# Nanobody changes against holo-[acyl-carrier-protein] synthase

The target is holo-[acyl-carrier-protein] synthase from Chloroflexota.

Target sequence: MKIASGVDLVEIERFESALSRHGNRLLERVFTTAELEEAGNHPASLAARFAAKEAVAKALGTGIGPVSWREIEIRRGSARQPLLSLHGAAAQLSADLGLVHWSISLSHSQETAVAVAFAVGD

Starting nanobody, numbered sequentially along the chain: QVQLVESGGGLVQAGGTLKLSCAASGSLFSMNIMAWYRQAPGKQRELVASIGESGYTEYADSVKGRFTISKDNAENTLYLRMNSLKPEDTAVYYCKAMNWNSLRFYDYWGQGTQVTVSS

The predicted pose of the binder on its target:
């Protein structure tokens, strides 16, 4: 049995400052169109998804670089639960590592967004 | 303030081709993320294709290789070229513009254009 985990914290004000400075181009680099639509006018929701992508990249053992931001997609299920979809190099790396089942959780306060990611292989 | 008007829909036989257009008013066209969505009867609206400010494109798996999104900044027009149409592509197609300005999300929808693909 293989187990991997990652956690990331994002300071929401710093994230908002980066968005103000870089605008839509940063959002396009980090998020899929579906993610942006689901987050809407909620910067904390975007920050939490940013943390989730970092957490997943840590669980994969690489961080962002070998896998890209958009390859780690955080969607919202019908009950508003977070759903992870891996694409491209991220999906291939997960398969190569034998990481089959993923679980993610996101939360935020007024100041901080946090995400944890767990993966297990049979 | 941004007004989106779709055109180019209609009835087409399976295997056929259609080109949808979305005329966008205002000077913000090139600064928005532009997208096509569709909604079949009884189903949720789904993303078909998007094109970002940088020109980066995305496609739904169901249309990849058959549909092409493009934009003409000089004409403020978004396009969707649809090849090899199938009956399951039958839906109302909507143009959408999205922008985050100073961390404020703005979105704008067109009224939609019907695409019907007969077998």
């Amino acid at each position: 049995m293989k187990i991997a985990s990652g956690v990331d914290l994002v300071e929401i004000e710093r994230f908002e400052s980066a968005l103000s400075r870089h605008g839509n181009r940063l959002l396009e680099r980090v998020f899929t169109t579906a993610e942006l639509e689901e987050a809407g006018n909620h910067p904390a929701s975007l920050a939490a998804r940013f943390a989730a992508k970092e957490a997943v990249a840590k669980a994969l053992g690489t961080g962002i670089g070998p896998v890209s931001w958009r390859e780690i997609e955080i969607r919202r299920g019908s009950a508003r639960q977070p759903l992870l979809s891996l694409h491209g190099a991220a999906a291939q790396l997960s398969a190569d590592l034998g990481l089959v089942h993923w679980s993610i959780s996101l939360s935020h306060s007024q100041e901080t967004a946090v995400a944890v990611a767990f993966a297990v292989g049979d | 303030q941004v007004q989106l008007v779709e055109s180019g829909g209609g009835l087409v036989q399976a295997g056929g081709t259609l080109k949808l257009s979305c005329a966008a008013s205002g000077s913000l066209f090139s600064m928005n993320i532009m997208a096509w969505y569709r909604q079949a009867p009884g189903k949720q609206r789904e993303l078909v294709a998007s094109i970002g400010e940088s020109g980066y494109t995305e496609y739904a798996d169901s249309v990849k290789g058959r549909f092409t999104i493009s934009k003409d900044n000089a004409e403020n027009t978004l396009y969707l070229r649809m090849n090899s149409l199938k009956p399951e592509d039958t839906a109302v197609y909507y143009c959408k513009a999205m922008n985050w300005n100073s961390l404020r999300f703005y979105d704008y929808w067109g009224q939609g254009t019907q695409v019907t693909v007969s077998s």

All structures and outcomes below are computed predictions, plausible but untested by experiment.

## Design 1: F29S/N32S

Neither Phe29 nor Asn32, in the binder's CDR1, had a steady target contact. With both changed to serine, predicted binding went up, and this became the working design. Ser29 remained unengaged and Ser32 only brushed the target's Asn24, too little to explain the gain.

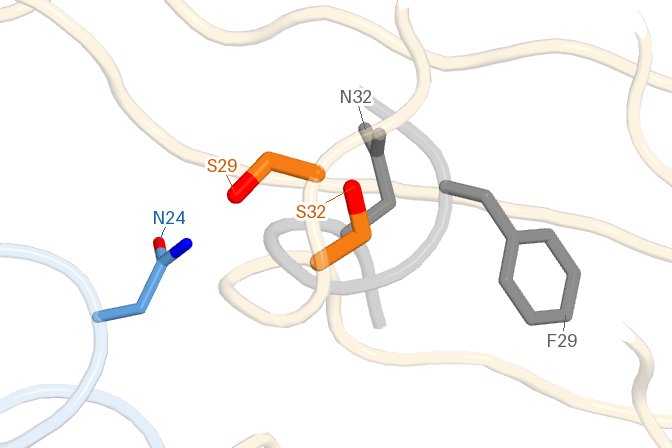
F29S/N32S near the target's Asn24, with old side chains gray, new ones orange and target residues blue. Throughout, dashed lines are the polar contacts of just the one model drawn; the discussion ignores those that don't recur across predictions.

## Design 2: I33V

The binder's Ile33, also in CDR1, grazed the target's Glu28, Thr33 and Leu36. Predicted affinity with valine fell far below that of the working design. No reliable pose emerged, and such light contacts did not explain why one methyl group mattered so much.

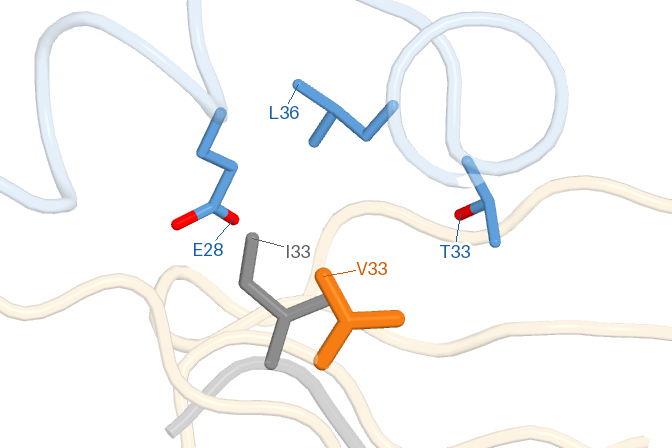
I33V with the target's Glu28, Thr33 and Leu36.

## Design 3: I33V/E53Y

Here I33V was paired with a CDR2 change. Glu53 had formed a salt bridge with the target's Arg25 and a backbone hydrogen bond to its Glu28, while sitting near that residue's like charge. Modelled binding worsened sharply. Again there was no dependable pose, so tyrosine had not rescued the valine.

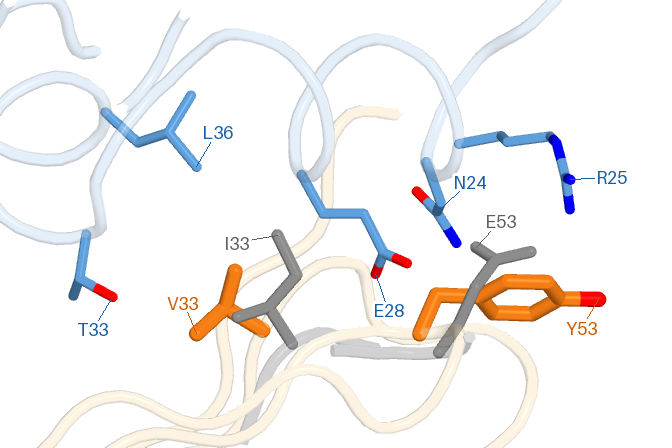
I33V/E53Y with the target's Arg25, Glu28, Thr33 and Leu36.

## Design 4: E53Y/M98R

E53Y removed the same acid, and M98R replaced a CDR3 methionine that rested against the target's Thr33. Swapping in both left a much weaker predicted binder. Without a credible pose, neither change could be singled out.

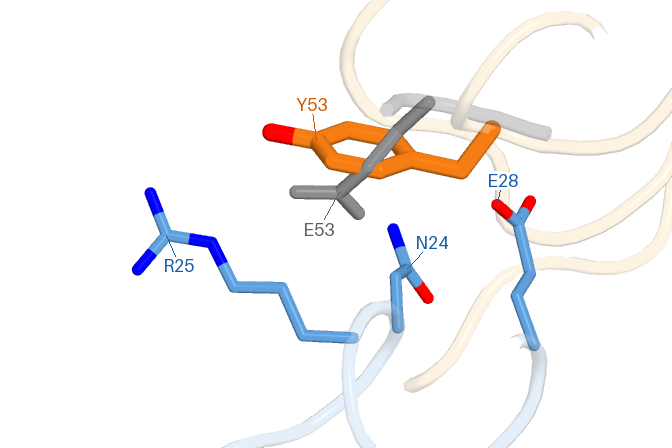
E53Y with the target's Asn24, Arg25 and Glu28.

## Design 5: S50Y

Ser50 in CDR2 lay against the target's Thr33 and hydrogen-bonded to it. With tyrosine there, predicted binding dropped steeply. The complex had no convincing pose, probably because a ring could not fit where the small serine had been.

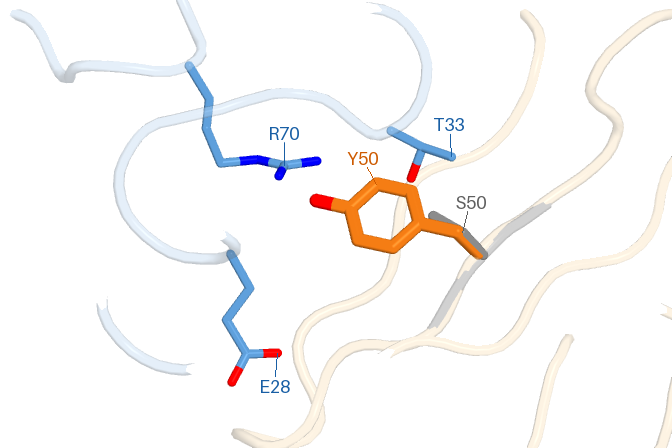
S50Y laid onto the earlier pose, with the target's Glu28, Thr33 and Arg70.

## Design 6: E53Y/N101K

The replacement of Glu53, between the target's Arg25 and Glu28, was combined with a change at Asn101, a CDR3 residue without steady contacts. Predicted affinity improved, making this the working design.

Tyr53 packed against the target's Asn24, while Lys101 found no lasting partner. Relieving repulsion from Glu28 may have outweighed the lost salt bridge. But E53Y had fared badly in other combinations, and the lysine could have helped indirectly.

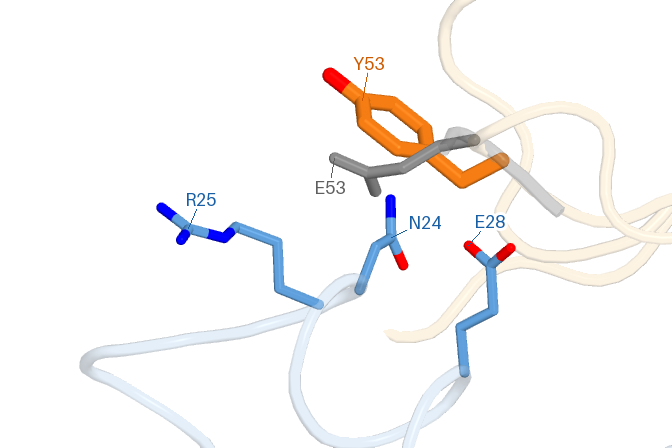
E53Y beside the target's Asn24, Arg25 and Glu28.

## Design 7: Y56D/N99S

Tyr56 in CDR2 leaned on the target's Arg70, and Asn99 in CDR3 just reached its Asn24. Computed binding with the two changes became far worse. Neither new residue held a contact. Aspartate might have paired with Arg70 but did not, and its charge may have been unwelcome near the target's Glu28.

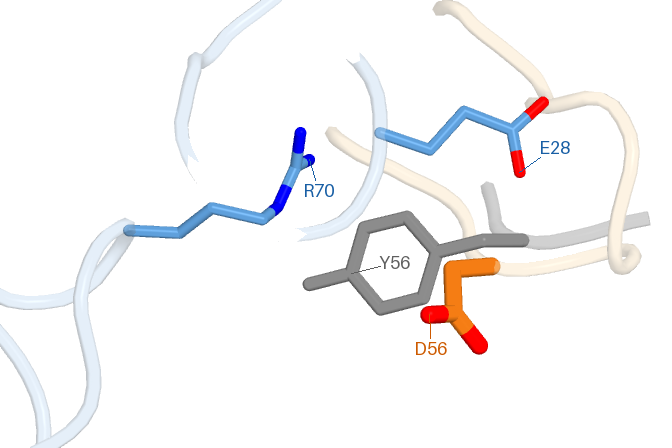
Y56D with the target's Glu28 and Arg70.

## Design 8: S50G/S54T

In CDR2, Ser50 hydrogen-bonded to the target's Thr33, and Ser54 bonded to its Glu28 through both backbone and side chain. Swapping in glycine and threonine gave a far weaker predicted binder.

Thr54 kept both bonds and added packing, but Gly50 scarcely reached Thr33. The binder's Glu58 also lost its salt bridge to the target's Arg70, and its Asp107 approached the like-charged target Glu37. Glycine may have unsettled the interface, though it was not tried alone.

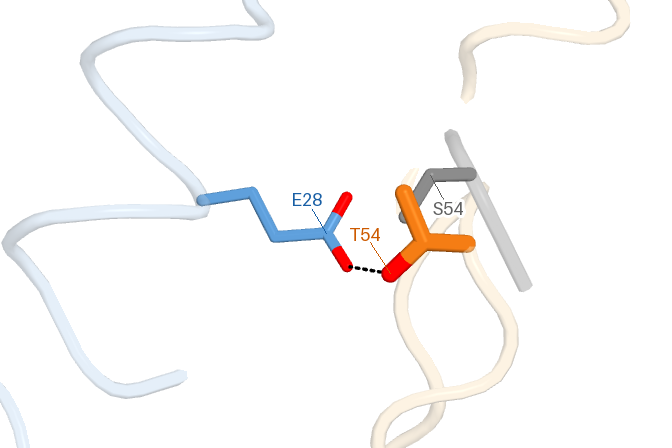
S54T with the target's Glu28.

## Design 9: S32N/L103G

The binder's Ser32 by now hydrogen-bonded to the target's Asn24, and Leu103 in CDR3 rested on its Glu16 and Leu19. With asparagine restored and the leucine changed to glycine, predicted binding fell heavily. No trustworthy pose remained, perhaps because glycine removed the hydrophobic contact while the serine's bond was also disturbed.

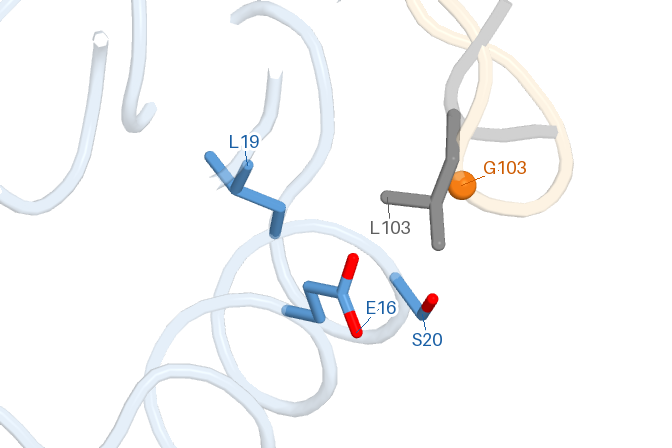
L103G with the target's Glu16, Leu19 and Ser20.

## Design 10: M34L

Met34 in CDR1 had no steady contact with the target. Predicted affinity with leucine rose, and the change was carried into the working design. Leu34 made no contact either. This position usually faces a nanobody's core, so better support of the loop is a possible reason.

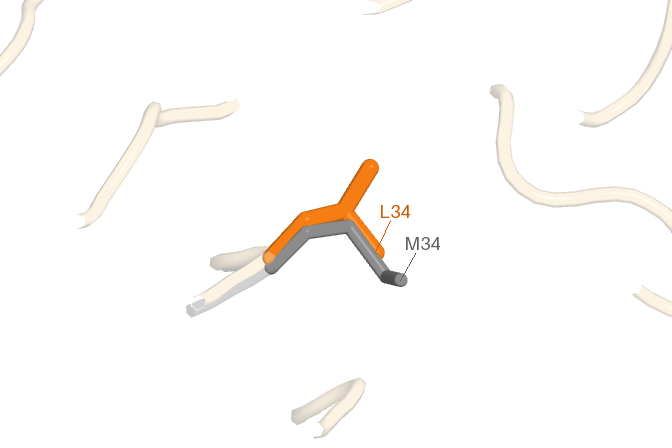
M34L, with no target residue close enough to draw.

## Design 11: S50Y/M98S

The binder's Ser50 was still bonded to the target's Thr33, while Met98 lightly touched Thr33 and Glu37. Modelled binding with tyrosine and serine deteriorated greatly. The nanobody took a different pose, with Tyr50 against the target's Ser20 and Ser98 unengaged, again suggesting that the original arrangement had no room for the ring.

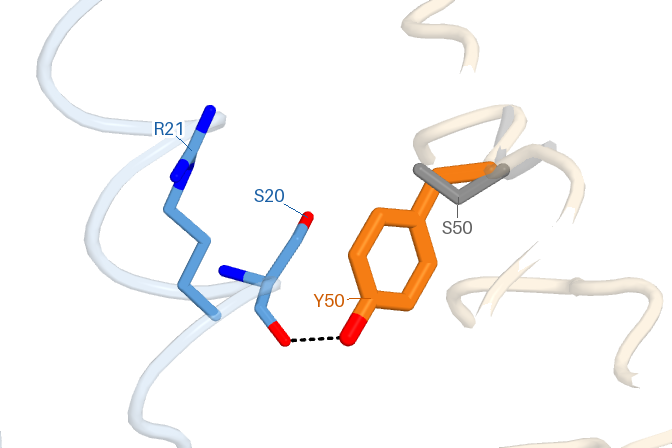
S50Y near the target's Ser20 and Arg21, with the old binder laid onto the new pose.

## Design 12: W100L/R104H

In CDR3, Trp100 packed against the target's Leu27, Leu36, Gly40 and Leu46, and Arg104 grazed its Asn41. Swapping in leucine and histidine left a weaker predicted binder.

Leu100 lay against the target's Leu19, Gly23 and Leu27, and His104 against Asn41. The binder's Phe105 took up contacts with Leu27, Leu36 and Leu46. This hydrophobic patch probably suited the broad indole better, although the histidine may have shared in the loss.

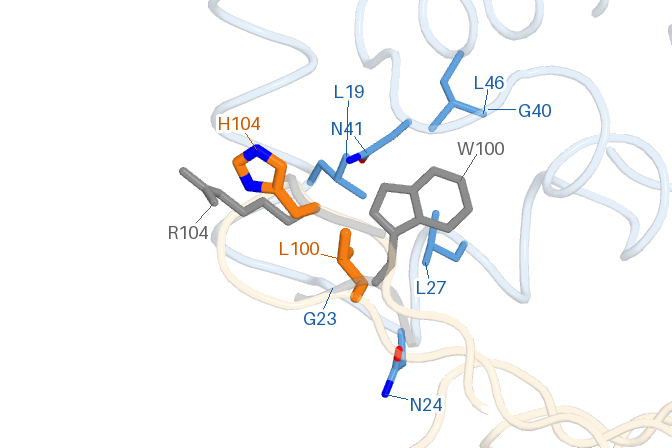
W100L/R104H with the target's Leu19, Leu27, Asn41 and Leu46.

## Design 13: S32P/L103M

These changes replaced the binder's Ser32, bonded to the target's Asn24, and Leu103, resting on its Glu16 and Leu19. Predicted binding went down.

Pro32 touched Asn24 without a hydrogen bond. Met103 kept the leucine's contacts and added the target's Ser20, while the binder's Phe105 traded Asn41 for Leu27 and Leu36. The missing bond or proline's rigidity may have been the cost, but methionine could not be excluded.

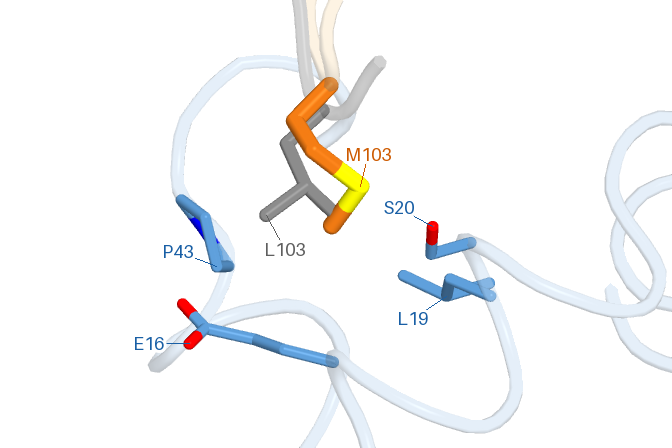
L103M with the target's Glu16, Leu19 and Ser20.

## Design 14: S32R/L103Y

The same serine and leucine, facing the target's Asn24 and its Glu16 and Leu19 respectively, gave way to larger residues. Predicted affinity declined drastically. No reliable pose was found, and crowding at either site was plausible.

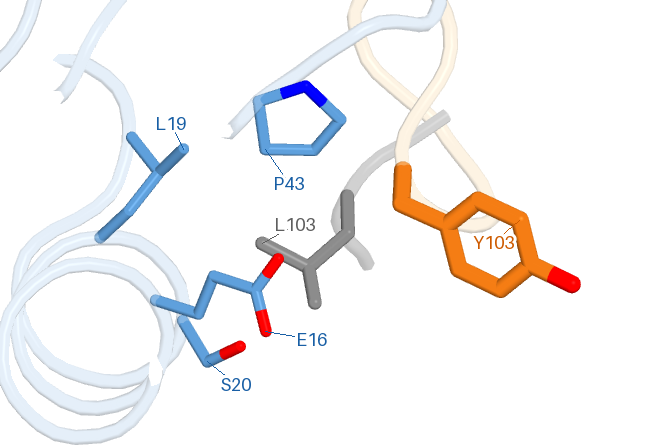
L103Y laid onto the earlier pose, with the target's Glu16, Leu19 and Ser20.

## Design 15: I33V/M98R

The binder's Ile33 now packed against the target's Thr33 and Leu36, while Met98 only skimmed Thr33 and Glu37. Computed binding with valine and arginine improved, giving a new working design.

Arg98 hydrogen-bonded to the target backbone at Leu36, Glu37 and Ala39. Val33 kept the isoleucine's contacts and added Glu37, while the binder's Leu47 and Ser50 let go of Thr33. Carbonyls at the end of a helix suit a guanidinium group, and the smaller valine may have made room for it. Both changes had appeared separately in much poorer designs, so they probably depended on each other or on the changes adopted since.

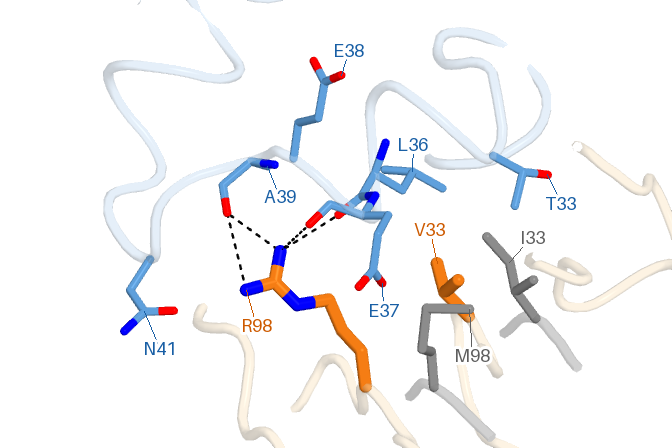
I33V/M98R with the target's Thr33, Leu36, Glu37 and Ala39.

## Design 16: Y53W/Y56N

In CDR2, Tyr53 packed against the target's Asn24 and Glu28, and Tyr56 against its Glu28 and Arg70. Swapping in tryptophan and asparagine left a roughly equal predicted binder, so the working design stayed.

Trp53 kept the tyrosine's contacts, including a backbone bond to Glu28, and reached the target's Arg25. Asn56 made only glancing contacts. The effects may have cancelled, or the ring at 56 may have been dispensable.

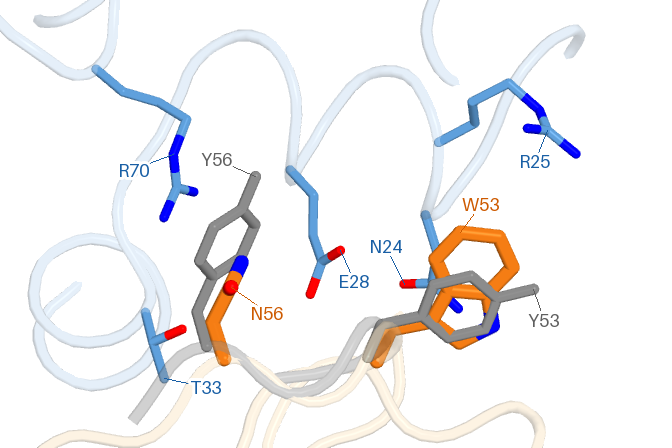
Y53W/Y56N with the target's Asn24, Arg25, Glu28 and Arg70.

## The final design and what the target wants

The best overall was design 15, carrying F29S/N32S/I33V/M34L/E53Y/M98R/N101K. It had a confidently modelled interface and was predicted to bind far better than the starting nanobody.

Final sequence: QVQLVESGGGLVQAGGTLKLSCAASGSLSSMSVLAWYRQAPGKQRELVASIGYSGYTEYADSVKGRFTISKDNAENTLYLRMNSLKPEDTAVYYCKARNWKSLRFYDYWGQGTQVTVSS

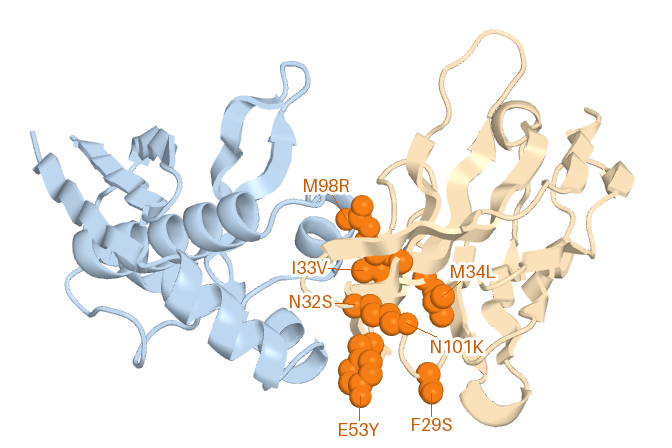
The final complex, with the target pale blue, the binder pale orange and side chains changed from the start as orange spheres.

The predictions favored hydrophobic CDR3 side chains, with Trp100 and Phe105 covering the target's Leu27 and Leu46, and Leu103 beside its Glu16 and Ser20. Around the target's Glu37 they favored positive charges and hydrogen-bond donors: Lys96 for a salt bridge, framework Tyr37 for a hydrogen bond, and Arg98, accompanied by Val33, for the backbone. The target's Asn24 and Glu28 suited small hydroxyl groups at binder positions 32 and 54, with an aromatic ring at 53. Leu34 helped without touching the target.

They disfavored tyrosine or glycine at binder position 50, aspartate at 56, a smaller residue at 100, and departures from Ser32 and Leu103. Of these, only tyrosine at 50 was tried alone, so the other warnings are less certain.